# Fitting a nanobody to a RelE/ParE family toxin

The site on this target poses a mixed chemical problem: nonpolar side chains on helices and strands lie among lysines, glutamates and glutamines. A binder has to cover the oily surface without stranding the polar groups away from water. The target is a type II toxin-antitoxin system RelE/ParE family toxin from Campylobacterales, possibly just one domain of it, and the binder is a nanobody with three binding loops, CDR1 to CDR3. All structures and outcomes here are computed, and none has been checked by experiment.

Target sequence: MKLRFEKEFVLSLQRKIQFIALDSLASAKAFQKGILESCEALLEMPYKYRQSLYHDDKNIRDLIYKGYTIIYAIEEEFISVLALINQESYTFKA

Starting nanobody: QVQLVESGGGLVQPGRSLRLSCAASGYLLQFAKNAWYRQAPGKQRELVASISVSGRTNYADSVKGRFTISRDNGKNTVYLQMNSLKPEDTAVYYCNVNDGEYWGQGTQVTVSS

Numbering is sequential along each chain, with no antibody scheme. Each step changes the parent sequence, meaning the best design so far. Changed residues always belong to the binder.

## Step 1: F31I + S54D

Problem: Is predicted binding better after F31I + S54D, or not?

Solution: Not. It is far worse, with no reliable pose. In the parent, CDR1's F31 rests on target F5, V10, L13 and L36, while CDR2's S54 touches target E37 and hydrogen-bonds to E40. Isoleucine may underfill the nonpolar patch, and aspartate may repel the glutamates.

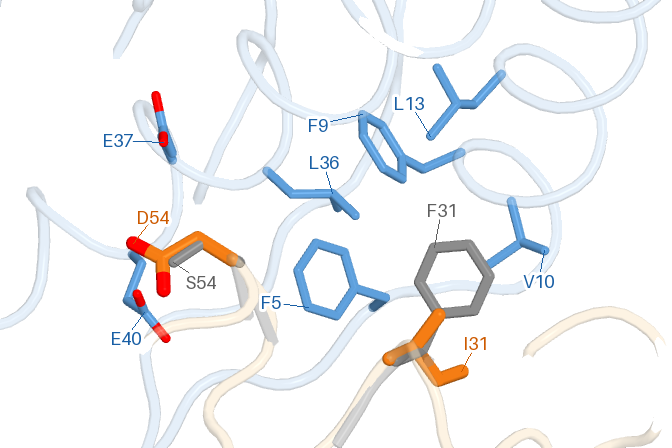
F31I + S54D overlaid on the parent's pose near target F5, L36 and E40, with old side chains gray, new ones orange and target residues blue. In every panel, a dashed line is a polar contact in that particular model; the text follows the consensus of the predictions, so the two can differ.

## Step 2: F31W + N98Q

Problem: Does F31W + N98Q weaken predicted binding?

Solution: No, it looks about the same, and the parent stays. W31 keeps target F5, V10 and L13 but loses L36. In CDR3, N98 only grazes target K2 and L3, whereas the longer Q98 hydrogen-bonds to the L3 backbone. Loss and gain may cancel.

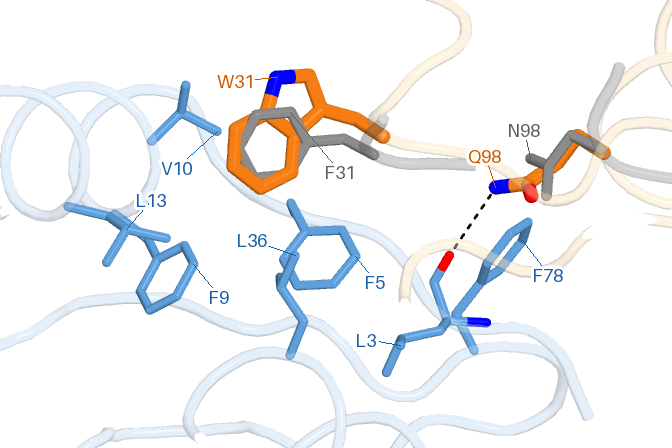
F31W + N98Q with target L3, F5, V10 and L13.

## Step 3: L28I + S54P

Problem: Would you expect L28I + S54P to raise binding?

Solution: It doesn't; predicted binding falls sharply, and no pose is dependable. CDR1's L28 only brushes target V10 and Q14 in the parent. Proline lacks S54's hydroxyl for target E40 and constrains the backbone, making it a plausible cause.

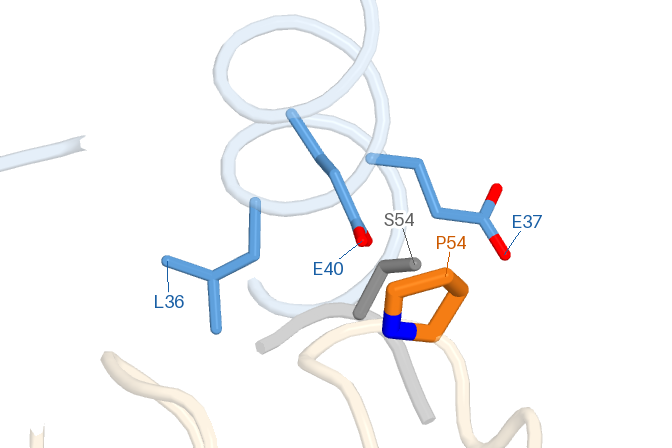
S54P beside target L36, E37 and E40.

## Step 4: F31I + V53I

Problem: Does F31I + V53I disrupt the modelled association with the target?

Solution: Yes, severely, leaving the binder's placement uncertain. CDR2's V53 shares target F5 and L36 with F31, and its backbone hydrogen-bonds to target E40. Both replacements remain nonpolar, so shape probably matters here as well as oiliness.

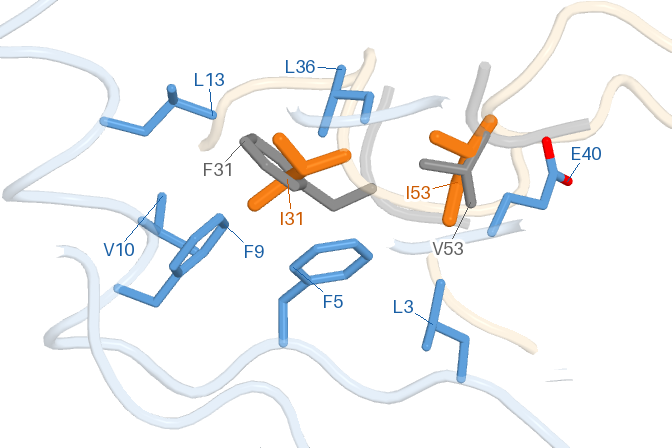
F31I + V53I among target F5, L13, L36 and E40.

## Step 5: S54D + R56T

Problem: Is the S54D + R56T variant expected to keep, gain or lose binding?

Solution: It is likely to lose a great deal, and no credible pose emerges. CDR2 gains an acid at 54 and loses R56, which skims target E40. Both changes make the loop more negative beside an acidic surface, suggesting repulsion.

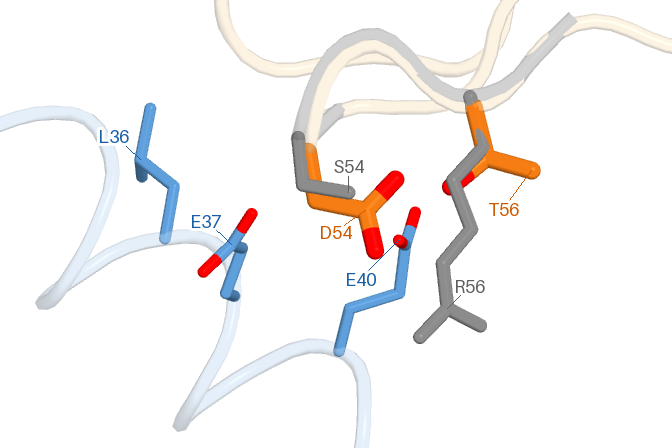
S54D + R56T overlaid on the parent's pose near target E37 and E40.

## Step 6: D99G + G100K

Problem: Is predicted binding better after D99G + G100K in CDR3?

Solution: No, it is much worse, without a trustworthy pose. The parent's D99 lies against target K2, and G100 has no lasting contact. Removing an acid and adding a base near that lysine may be unfavorable, or moving the glycine may reshape the loop.

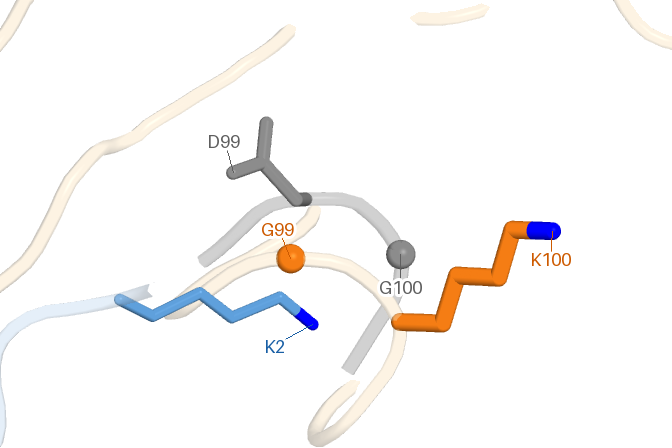
D99G + G100K near target K2.

## Step 7: S52I + R56P

Problem: Does S52I + R56P in CDR2 weaken predicted binding?

Solution: No, it strengthens it greatly, and this becomes the parent sequence. S52's hydrogen bond to target E40 gives way to I52 packing on target K2, whose long side chain offers nonpolar surface. P56 loses R56's slight contact with E40.

The pose also shifts. V53 leaves target L36 and E40, and S54 leaves target E37. In exchange, CDR1's G26 makes a backbone hydrogen bond to target Q14, and Y27 settles on target V10 and L11. The benefit may come from this reseating of CDR1, though neither change can be credited alone.

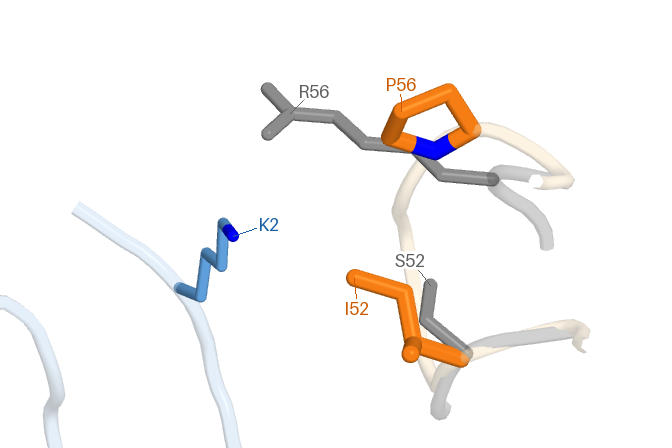
S52I + R56P near target K2, with the old binder overlaid on the new pose.

## Step 8: N98Q + Y102F

Problem: Can you say whether N98Q + Y102F in CDR3 raises predicted binding?

Solution: It does, and both changes join the parent sequence. N98 has no steady contact in this pose, but Q98, one methylene longer, hydrogen-bonds to the backbone of target F5 in a strand. Position 102 only grazes target K7 with either ring. The new bond is the likelier explanation, though it is not isolated.

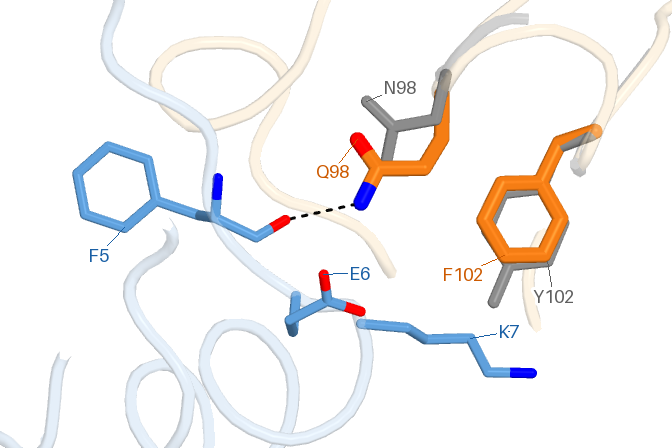
N98Q + Y102F beside target F5, E6 and K7.

## Step 9: L28I + S54G

Problem: Does L28I + S54G disrupt the predicted association?

Solution: No, it is essentially unaffected, and the parent stays. L28 now packs on target L13, Q14 and Q32, with a backbone hydrogen bond to Q14; I28 keeps all but Q32. G54 gives up serine's packing and hydrogen bond with target E40, while F31 picks up target F9. That serine bond appears dispensable in this pose.

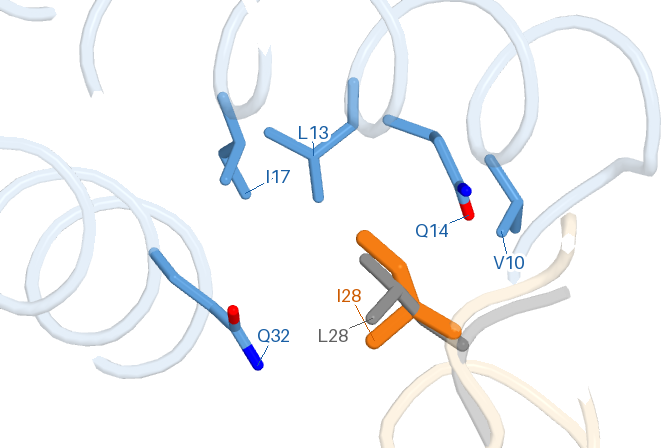
L28I with target L13, Q14 and Q32.

## Step 10: L28I + D99N

Problem: Should L28I + D99N be expected to keep, gain or lose binding?

Solution: It is likely to lose much of it. I28 retains only its packing on target Q14, and G26 loses its bond to that residue. Since step 9 tolerates L28I, suspicion falls on D99N or the combination. Neither D99 nor N99 steadily touches the target, so the contacts don't explain why CDR1 loosens.

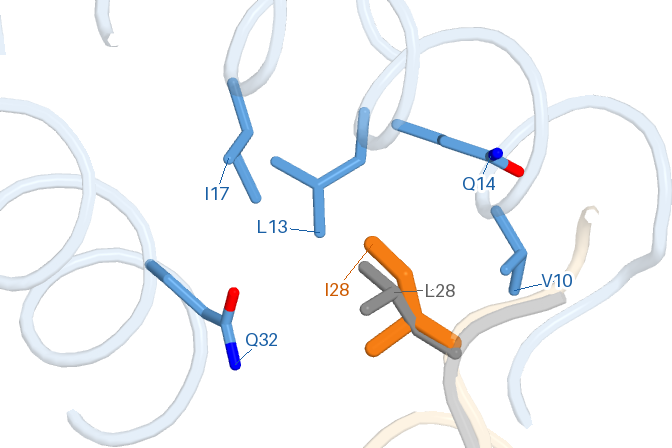
L28I near target V10, L13, Q14 and Q32.

## Step 11: Y27T + V53D

Problem: Does Y27T + V53D make predicted binding better, or not?

Solution: Not. It is far worse, and no pose can be trusted. The parent's Y27 spans target K7, V10 and L11, with its backbone bonded to Q14, and V53 rests on target F5. Threonine probably covers too little, while aspartate would bring charge to an oily ring.

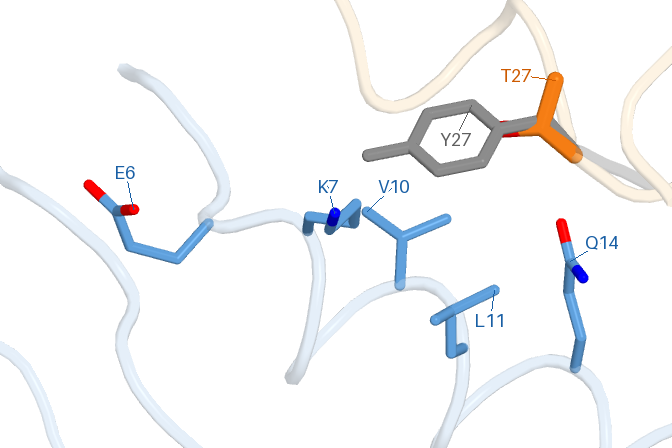
Y27T overlaid on the parent's pose near target K7, V10 and L11.

## Step 12: F31Y + I52Y

Problem: Does F31Y + I52Y weaken predicted binding?

Solution: Yes, greatly. F31 contacts target F5, V10, L13, Q32, I35 and L36, but Y31 keeps only F5, V10 and L36. Position 52 moves from target K2 to E40. As the pose shifts, V53 regains target L36 and E40 and S54 meets L36, but G26 loses target Q14 and Y27 loses K7 and V10.

This partly reverses the exchange in step 7, suggesting that CDR1's grip is worth more than CDR2's. A hydroxyl in the nonpolar patch or extra bulk at 52 could be responsible.

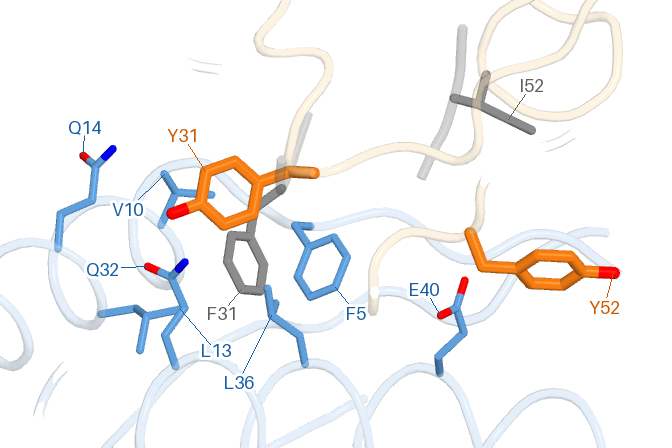
F31Y + I52Y with target F5, V10, L36 and E40.

## Step 13: Y27R + L28E

Problem: Would you say that Y27R + L28E raises predicted binding?

Solution: It doesn't; it lowers it drastically, leaving no reliable pose. Two charged residues replace the CDR1 side chains covering target V10, L11 and L13. Shielding those charges from water is probably costly, and arginine also approaches target K7.

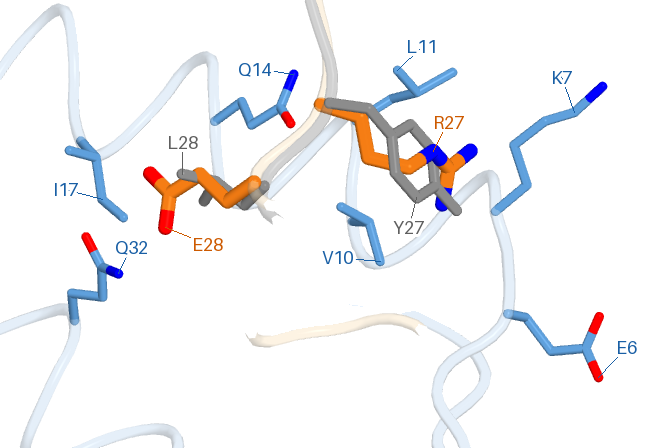
Y27R + L28E overlaid on the parent's pose near target K7, L11 and Q14.

## Step 14: Y27F + L28R

Problem: Does Y27F + L28R disrupt the modelled association?

Solution: Yes, badly, and the pose is unresolved. Phenylalanine preserves the ring that lies on target V10 and L11, so arginine in L28's place beside target L13 seems the likelier cause. A role for the missing tyrosine hydroxyl cannot be excluded.

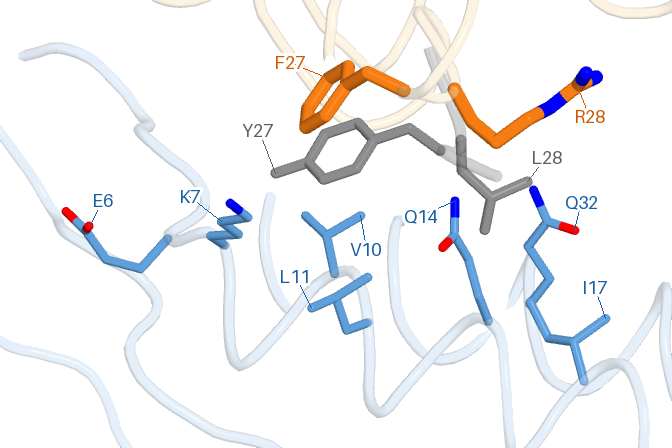
Y27F + L28R with target V10, L11 and Q14.

## Step 15: F31L + E101R

Problem: Is F31L + E101R expected to keep, gain or lose binding?

Solution: A large loss is likely, with no convincing pose. Leucine lacks F31's broad face for the patch around target F5. CDR3's E101 packs on target K7 and forms a salt bridge with it, an attraction that arginine would turn into repulsion. Either change could suffice.

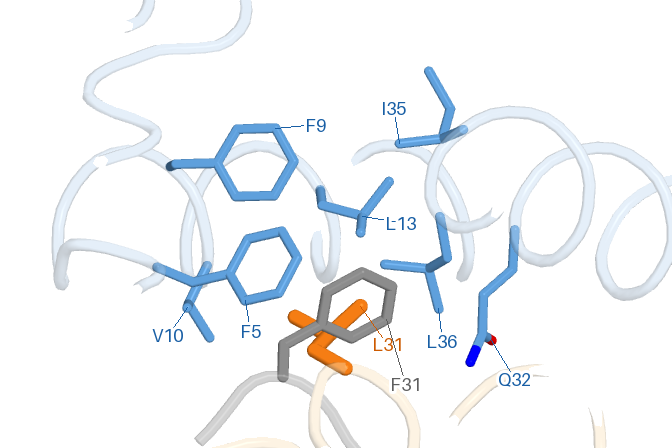
F31L among target F5, V10, L13, I35 and L36.

## Step 16: G26A + Y27L

Problem: Is predicted binding better after G26A + Y27L, or not?

Solution: Not. It is much worse, and the binder has no dependable placement. Both parent residues hydrogen-bond to target Q14 through their backbones. Alanine may disfavor a conformation open to glycine, and leucine may not span target K7, V10 and L11 as the ring does.

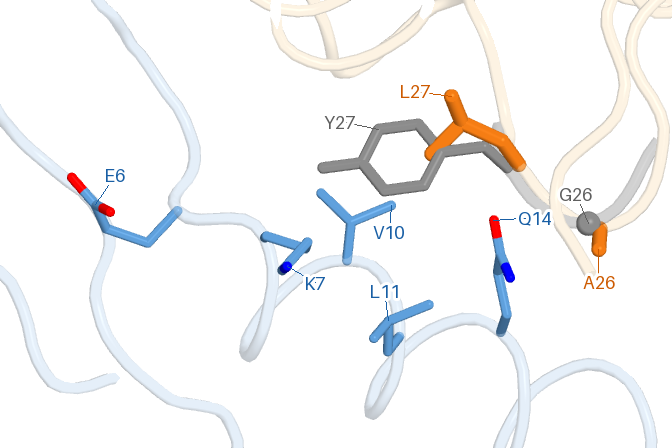
G26A + Y27L overlaid on the parent's pose near target V10, L11 and Q14.

## Step 17: L28K + S54N

Problem: Does L28K + S54N weaken predicted binding?

Solution: Yes, severely, with no credible pose. Lysine brings charge to L28's seat by target L13, and asparagine adds bulk at S54's contact with target E40. Step 9 tolerates losing the serine, which points toward lysine, although crowding at 54 remains possible.

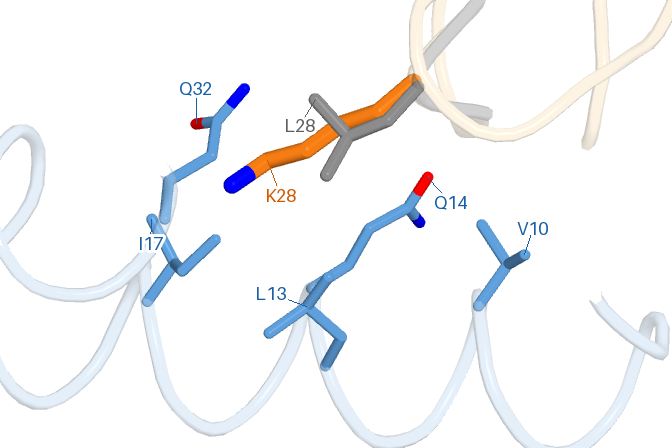
L28K overlaid on the parent's pose near target L13, Q14 and Q32.

## Step 18: Q30V + E101D

Problem: Do you expect Q30V + E101D to raise binding?

Solution: It doesn't; predicted binding is roughly flat, and the parent stays. CDR1's Q30 hydrogen-bonds to target Q32 and packs on L36, whereas V30 only brushes them. The shorter D101 grazes target K7 without the salt bridge, and L28 slips off target L13. These losses cost surprisingly little, so those contacts may be secondary.

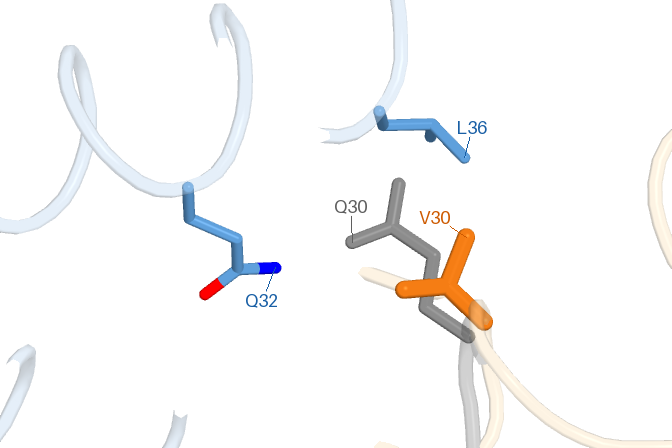
Q30V beside target Q32 and L36.

## Step 19: Y27T + L28F

Problem: Does Y27T + L28F disrupt the predicted association?

Solution: Yes, profoundly, and no reliable pose remains. Threonine removes the ring from target K7, V10 and L11, while phenylalanine may crowd L28's place among target L13, Q14 and Q32. A ring one position along does not appear to substitute.

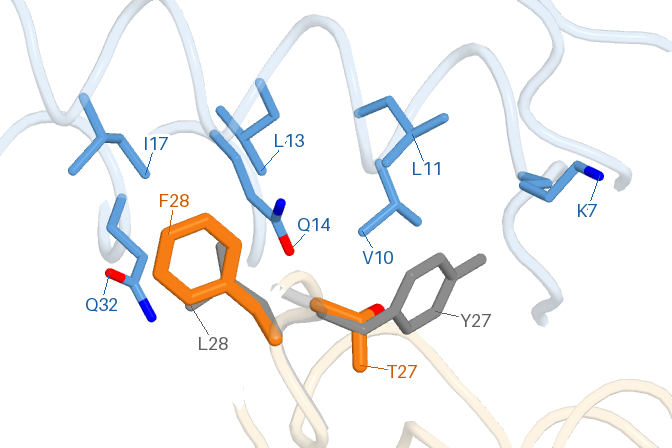
Y27T + L28F overlaid on the parent's pose near target V10, L11, L13 and Q14.

## What this target wants from a binder

The best design comes from step 8 and carries S52I + R56P + N98Q + Y102F. Its interface is confidently modelled, and its predicted binding is far better than the start's.

Final nanobody: QVQLVESGGGLVQPGRSLRLSCAASGYLLQFAKNAWYRQAPGKQRELVASIIVSGPTNYADSVKGRFTISRDNGKNTVYLQMNSLKPEDTAVYYCNVQDGEFWGQGTQVTVSS

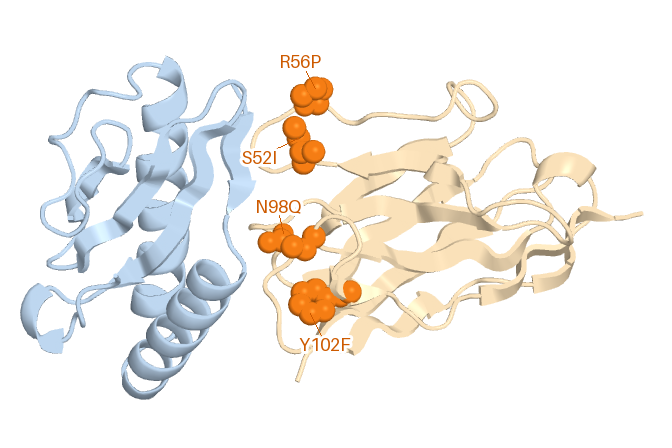
The final complex, with the target pale blue, the binder pale orange and side chains that differ from the start as orange spheres.

The predictions favor an interface carried by CDR1, although paired changes make each position's preference an inference. F31 covers the nonpolar patch of target F5, V10, L13, I35 and L36, and only tryptophan replaces it without loss, in the earlier pose. Y27 lays a ring across target K7, V10 and L11. Position 28 suits a medium aliphatic side chain, with leucine safer than isoleucine. The backbones of G26, Y27 and L28 all hydrogen-bond to target Q14.

In support, the predictions favor I52 on target K2 together with P56, a small nonpolar V53 on target F5, and Q98 reaching the F5 backbone, accompanied by F102. Serine or glycine serves at 54. Position 30 tolerates valine, and either acid serves at 101, near target K7.

They disfavor variants with charge at 27, 28 or 53, aliphatic replacements for the rings at 27 and 31, aspartate or proline at 54, a positive charge at 101, or loss of D99. Above all, they favor keeping CDR1 seated against the target's helical surface, even at the cost of CDR2 contacts.